# Minibinder variants against an Asgard lactoylglutathione lyase

The target was lactoylglutathione lyase from the Asgard group, possibly a single domain of it.

Target sequence: MHHIGIAVKDIKKSIKHHEKVLGYKLSSEIVFDSIQKCNVAMLHHPDDNKVGIELVEPVGEDAPVVNHLKKNIHLYQLAYEVENIEEVLSKARQNGSIIISKPEPSVLFNQKKIAFIFTPDRYIIEFVEK

Starting binder: MNENDRYELSIYDENGEFLASLDESFKQALDRVEDLKSQGPKELKIYRDGDDVTFMFIFPADDPGEVNIVVIRRAR

Predicted complex (target, then binder):
Amino acid sequence: MHHIGIAVKDIKKSIKHHEKVLGYKLSSEIVFDSIQKCNVAMLHHPDDNKVGIELVEPVGEDAPVVNHLKKNIHLYQLAYEVENIEEVLSKARQNGSIIISKPEPSVLFNQKKIAFIFTPDRYIIEFVEK
Amino acid sequence: MNENDRYELSIYDENGEFLASLDESFKQALDRVEDLKSQGPKELKIYRDGDDVTFMFIFPADDPGEVNIVVIRRAR
Repeated sequence: MHHIGIAVKDIKKSIKHHEKVLGYKLSSEIVFDSIQKCNVAMLHHPDDNKVGIELVEPVGEDAPVVNHLKKNIHLYQLAYEVENIEEVLSKARQNGSIIISKPEPSVLFNQKKIAFIFTPDRYIIEFVEK
Repeated sequence: MNENDRYELSIYDENGEFLASLDESFKQALDRVEDLKSQGPKELKIYRDGDDVTFMFIFPADDPGEVNIVVIRRAR
């Protein structure tokens, strides 16, 4: 597993809460994603740094994550690191998932390819290619 | 479709209830339409309202009578 995506209303407040209560540390800058219209930050726990927390804050009422917040869906995605993203997407299609974003470079992950699927259990998975 | 406009991919259930969404650029929206079409939806509907174009892809879900409706349209 690479990270867990959490939709929040106030990213700076959420960072402080995760730091103070859970011992997480901010492991990226807070960056603006102009396509998703959100501020994004990664946190990692120093004792277990394999799985990050990705906090996502909408910027404006037209950001897609606003819809998740309106429905109280805060834990809105899981992300997995994969060796071969095309192979994983092929398996996902064969097993009932809809491919909603084919592989594209990610600014947040140093141009590594990412893709998104919608599972039969009706939630989003992100894949990050090594 | 205007290449400077933003587009949204949204997914709804058979009752029109929101399930998920992602935002998209114009280039991503065009690629997404072709990719979703190639995935074999049960139905594809195209709606035009002035300059706005909406694509609806209806996919069967696992349970009988359920569908996942993938909508690509201009973000507001």

All structures and effects on binding below were computed, and none has been tested by experiment.

## Strand 2, the helix and the loops

The first variant carried S21I on binder strand 2, where the serine hydrogen-bonded to the backbone of target P64. Against the starting design, the initial reference, this was a probable impairment. The variant could not be placed reliably on the target. Isoleucine has no hydroxyl, so it likely gave up that bond while adding bulk.

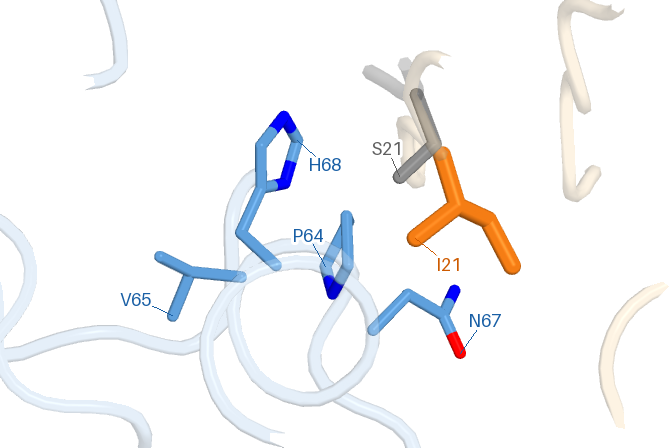
S21I overlaid on the reference pose near target P64, N67 and H68, with the old side chain gray, the new one orange and target residues blue. The close-ups each come from a single predicted structure, whose polar contacts are dashed; only those that persist from model to model count as bonds in the text.

D62V changed a binder loop aspartate that grazed target P120. With the mutation made, predicted binding stayed near that of the reference. Valine settled against P120, but binder L22 lost contact with target I124 and binder R32 lost its hydrogen bond to target S101, perhaps offsetting any benefit.

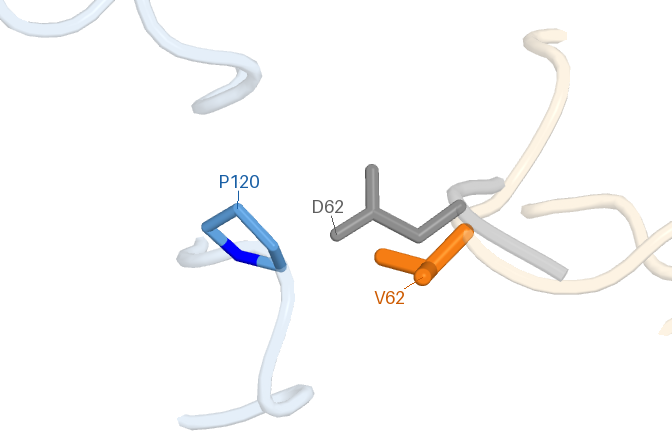
Binder D62V beside target P120.

Q39M replaced a glutamine in the binder helix that lay against target R93 and I99 and hydrogen-bonded to the I99 backbone. It underperformed the reference in the predictions, and no dependable binding mode emerged. Methionine has a similar length but no amide, suggesting that the polar tip mattered.

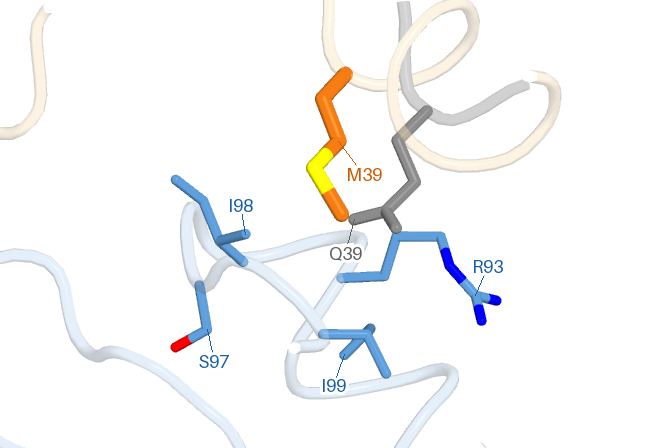
Q39M among target R93, S97, I98 and I99.

Q39K put lysine in place of the same glutamine, beside target R93 and I99. Modeling suggested that it loosened binding, and the binder's position was again uncertain. Lysine cannot reproduce the amide's hydrogen bonding either, and its charge may have repelled R93.

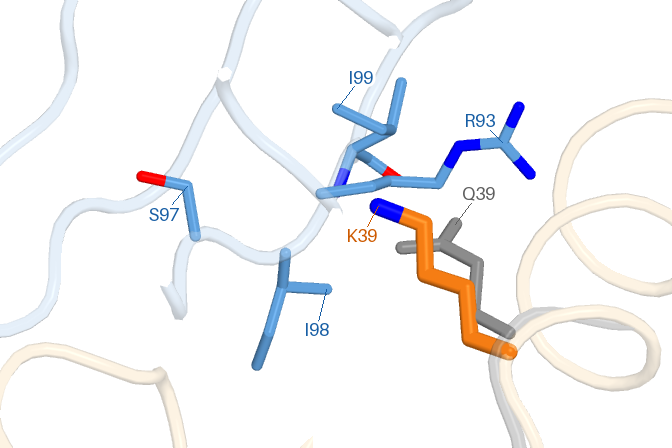
Q39K overlaid on the reference pose near target R93 and I99.

D62R reversed the charge of the binder aspartate at the edge of target P120. The result was a gain in predicted affinity, and this variant became the reference. Arginine rested on P120 and formed a salt bridge with target D121. Since valine had reached P120 without benefit, the charge pair was the likelier cause.

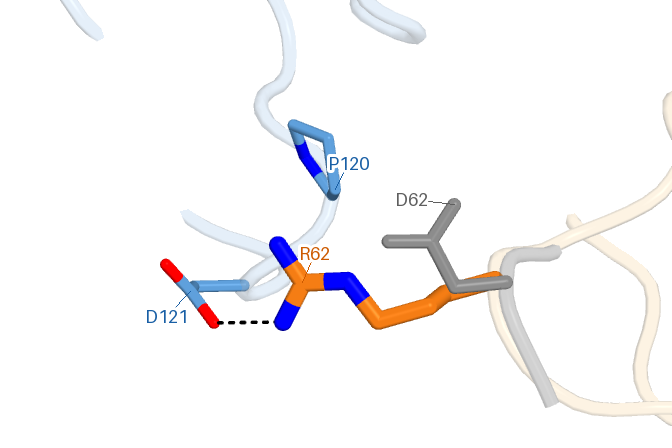
Binder D62R with target P120 and D121.

R6K shortened a binder loop residue that touched target I35, hydrogen-bonded to its backbone and lay against the like-charged target K37. Relative to the reference, modeled association hardly changed, and R6 was kept. Lysine only brushed target S34 and K37, so the arginine's contacts seemed to offer little net benefit.

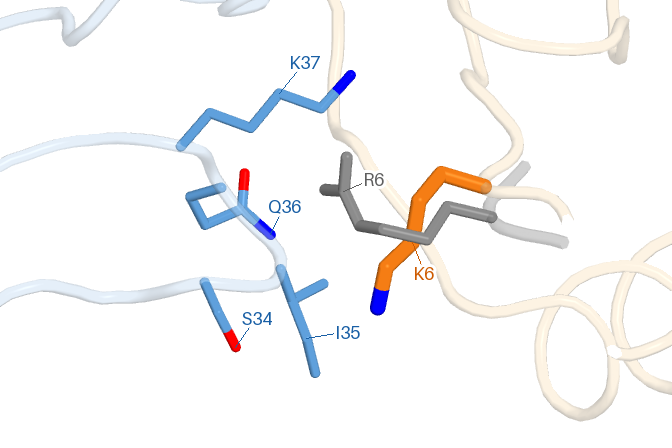
R6K alongside target S34, I35, Q36 and K37.

## Around the target's hydrophobic face

F59W enlarged the ring on binder strand 4 that rested on target I98. It was predicted to impair binding. The model gave no trustworthy arrangement of the complex, though the indole may simply have been too large for the space.

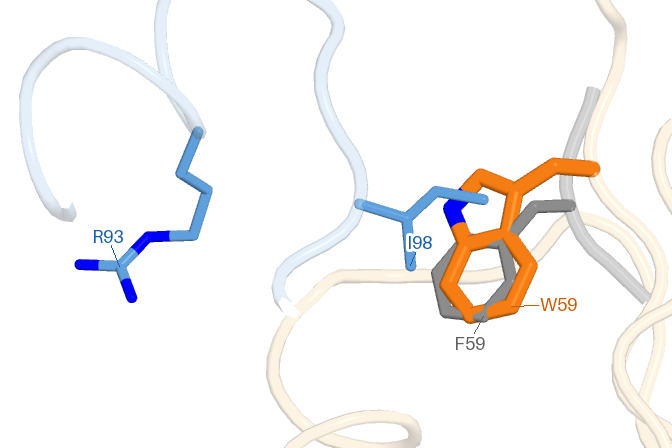
F59W near target R93 and I98.

A20I introduced a branched side chain on binder strand 2, where alanine nestled against target F118 and I124. Once it was made, the modeled interaction was severely undermined, with no settled placement. The methyl group probably already filled the available room.

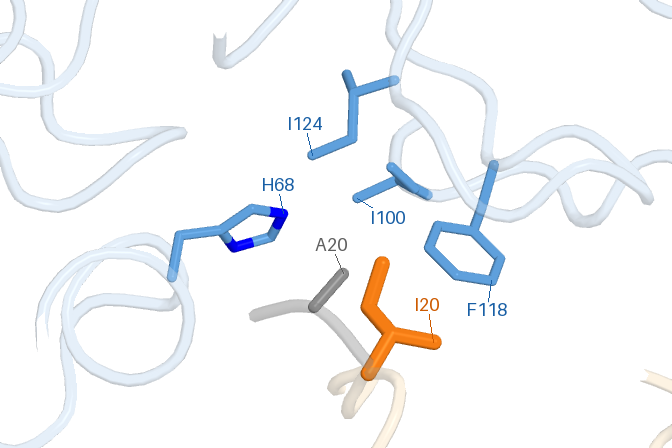
A20I among target H68, I100, F118 and I124.

L19Y altered the neighboring binder leucine, which leaned on target F118 and R122. It roughly matched the reference in predicted binding and was not retained. Tyrosine kept both contacts and added a hydrogen bond to R122, while binder L22 slipped off target I124. This position appeared to have room for a ring but little need for one.

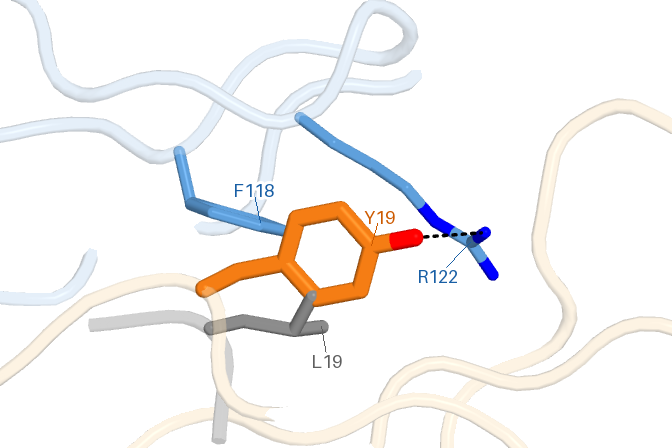
L19Y beside target F118 and R122.

A20L returned to the binder alanine facing target F118 and I124. The calculations suggested much looser binding and could not position the variant with confidence. Leucine branches farther from the backbone than isoleucine yet fared similarly, pointing to size as the problem.

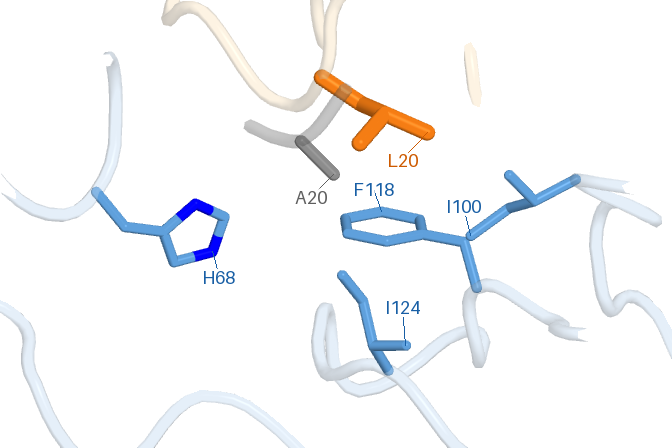
A20L among target H68, I100, F118 and I124.

D13F replaced a binder loop aspartate in marginal contact with target R122. A large loss of predicted affinity followed, without a reliable bound structure. So faint a contact did not explain the result; the aspartate may have supported the loop's own shape.

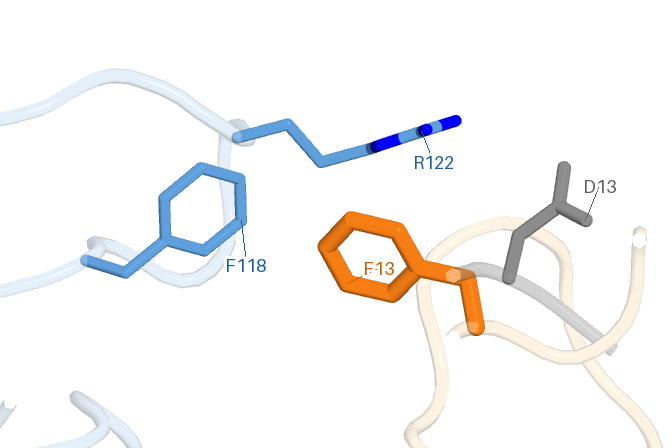
D13F near target F118 and R122.

## Strand 2 and the loop before it

E24I changed a glutamate on binder strand 2 that just reached target I35. Computed association was essentially unaltered, and the reference stood. Isoleucine found no consistent partner on the target, suggesting that this position lay outside the useful interface.

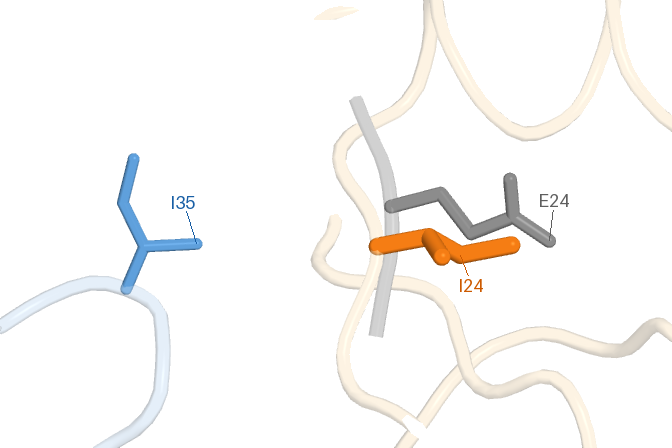
E24I near target I35.

D23Y replaced the adjacent binder aspartate, which contacted target I35, Q36 and P64 and hydrogen-bonded to Q36 through its own backbone. The prediction was a severe impairment. No convincing complex was obtained, plausibly because the ring could not fit where the strand ran close to the target.

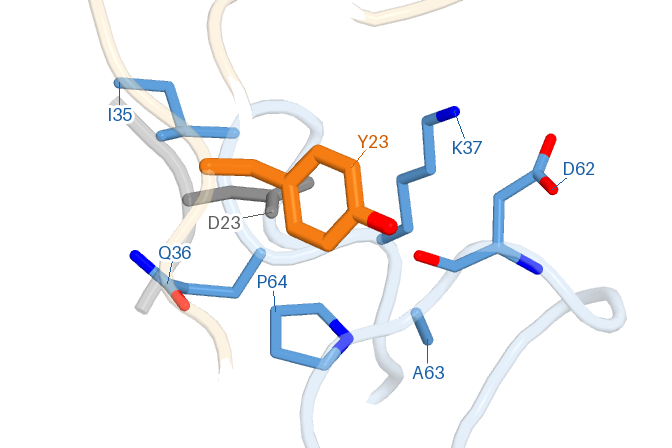
D23Y overlaid on the reference pose near target I35, Q36 and P64.

S21H exchanged the binder hydroxyl bonded to the backbone of target P64 for an imidazole. With histidine there, the predicted interaction was greatly weakened and its geometry unresolved. Histidine can form hydrogen bonds, so this result, together with S21I, suggested that the site required a small residue.

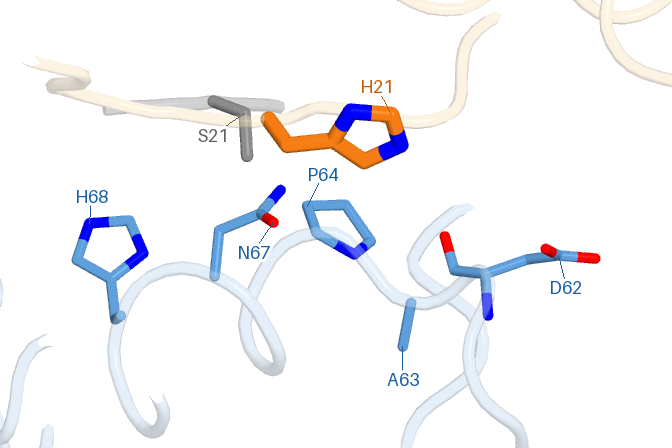
S21H overlaid on the reference pose near target P64, N67 and H68.

E14Y replaced a binder loop glutamate that formed a salt bridge with target R122. It ranked about level with the reference in the predictions and was left behind. Tyrosine made no lasting target contact, and the backbone bond from binder D23 to target Q36 also disappeared. The salt bridge seemed dispensable, perhaps because solvent screened it.

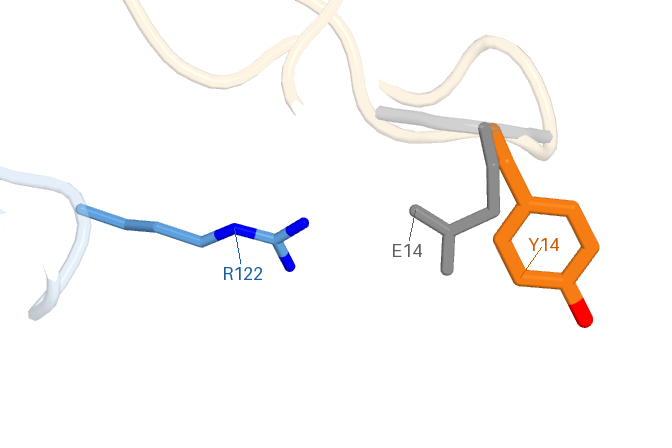
E14Y beside target R122.

D23G removed the binder side chain lying against target I35, Q36 and P64. The modeled complex indicated much tighter binding, and this variant became the reference. Glycine kept the backbone hydrogen bond to Q36 and shed the other contacts, while binder L22 and R32 no longer rested on target I124 and I100, respectively. The contacts alone did not explain the gain. Given the tyrosine result, relief of crowding was plausible, as was glycine's greater backbone freedom.

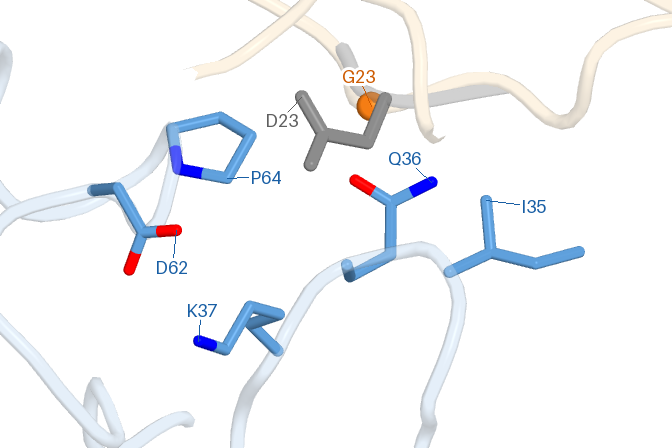
D23G among target I35, Q36, K37, D62 and P64.

## The helix face and the loop before strand 5

D35L changed an aspartate in the binder helix that touched target K102 and formed a salt bridge with it. Predicted affinity rose, and the mutation joined the reference. Leucine fitted against target I99, S101 and K102. Binder S21 gained a hydrogen bond to target N67, and binder L22 regained target I124. Binder R32 returned to lie on target I100 but lost its hydrogen bonds to that residue's backbone and to target S101. Broader nonpolar contact probably outweighed the lost polar bonds.

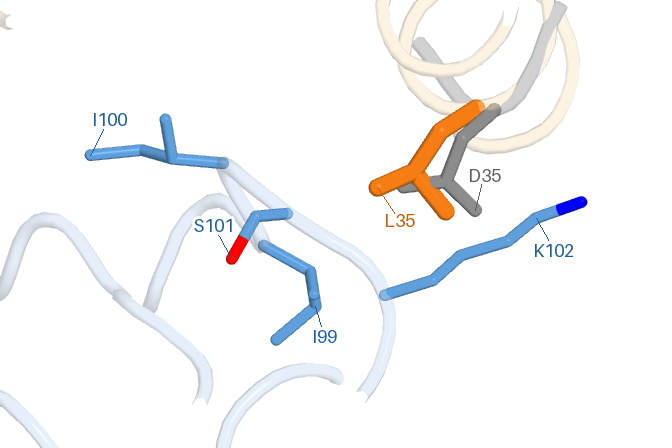
D35L with target I99, I100, S101 and K102.

E66R reversed the charge of a binder loop glutamate paired with target R122. Modeled association remained about the same, and E66 stayed. The new arginine sat near the like-charged R122, and binder L22 lost contact with target I124. As with binder E14, pairing with R122 appeared to matter little.

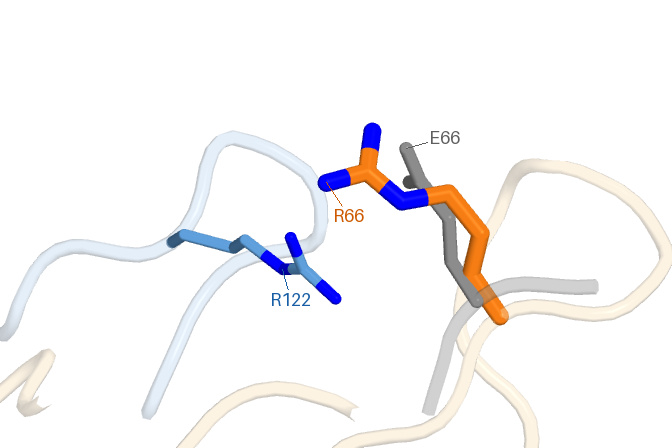
E66R beside target R122.

## The whole interface

The best design combined D23G, D35L and D62R, and ranked far above the start in predicted binding.

Final binder: MNENDRYELSIYDENGEFLASLGESFKQALDRVELLKSQGPKELKIYRDGDDVTFMFIFPARDPGEVNIVVIRRAR

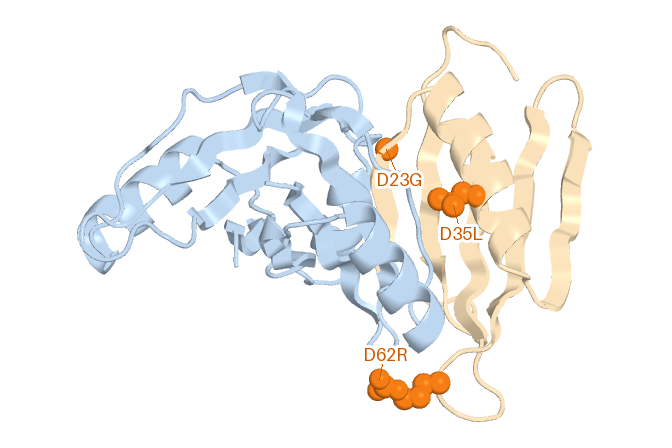
The final complex, with the target pale blue, the binder pale orange and the side chains that differ from the start as orange spheres.

The predictions favored a binder with hydrophobic L9, I11, L19, A20 and L22 covering target I100, F116, F118 and I124, and with phenylalanine at binder position 59 on target I98. Binder L9, I11 and L22 were never varied, so their roles rested on modeled contacts alone. Strand 2 did best with small residues at three positions: alanine at 20, a hydrogen-bonding serine at 21 and glycine at 23. On the binder helix, the models preferred leucine at 35 and the glutamine amide at 39, both against target I99. At binder position 62, they preferred an arginine able to reach target D121.

Binder positions 6, 14, 19, 24 and 66 each tolerated the one substitution tried. The predictions argued against added bulk at 20, 21, 23 and 59, methionine or lysine at 39, and phenylalanine in place of D13.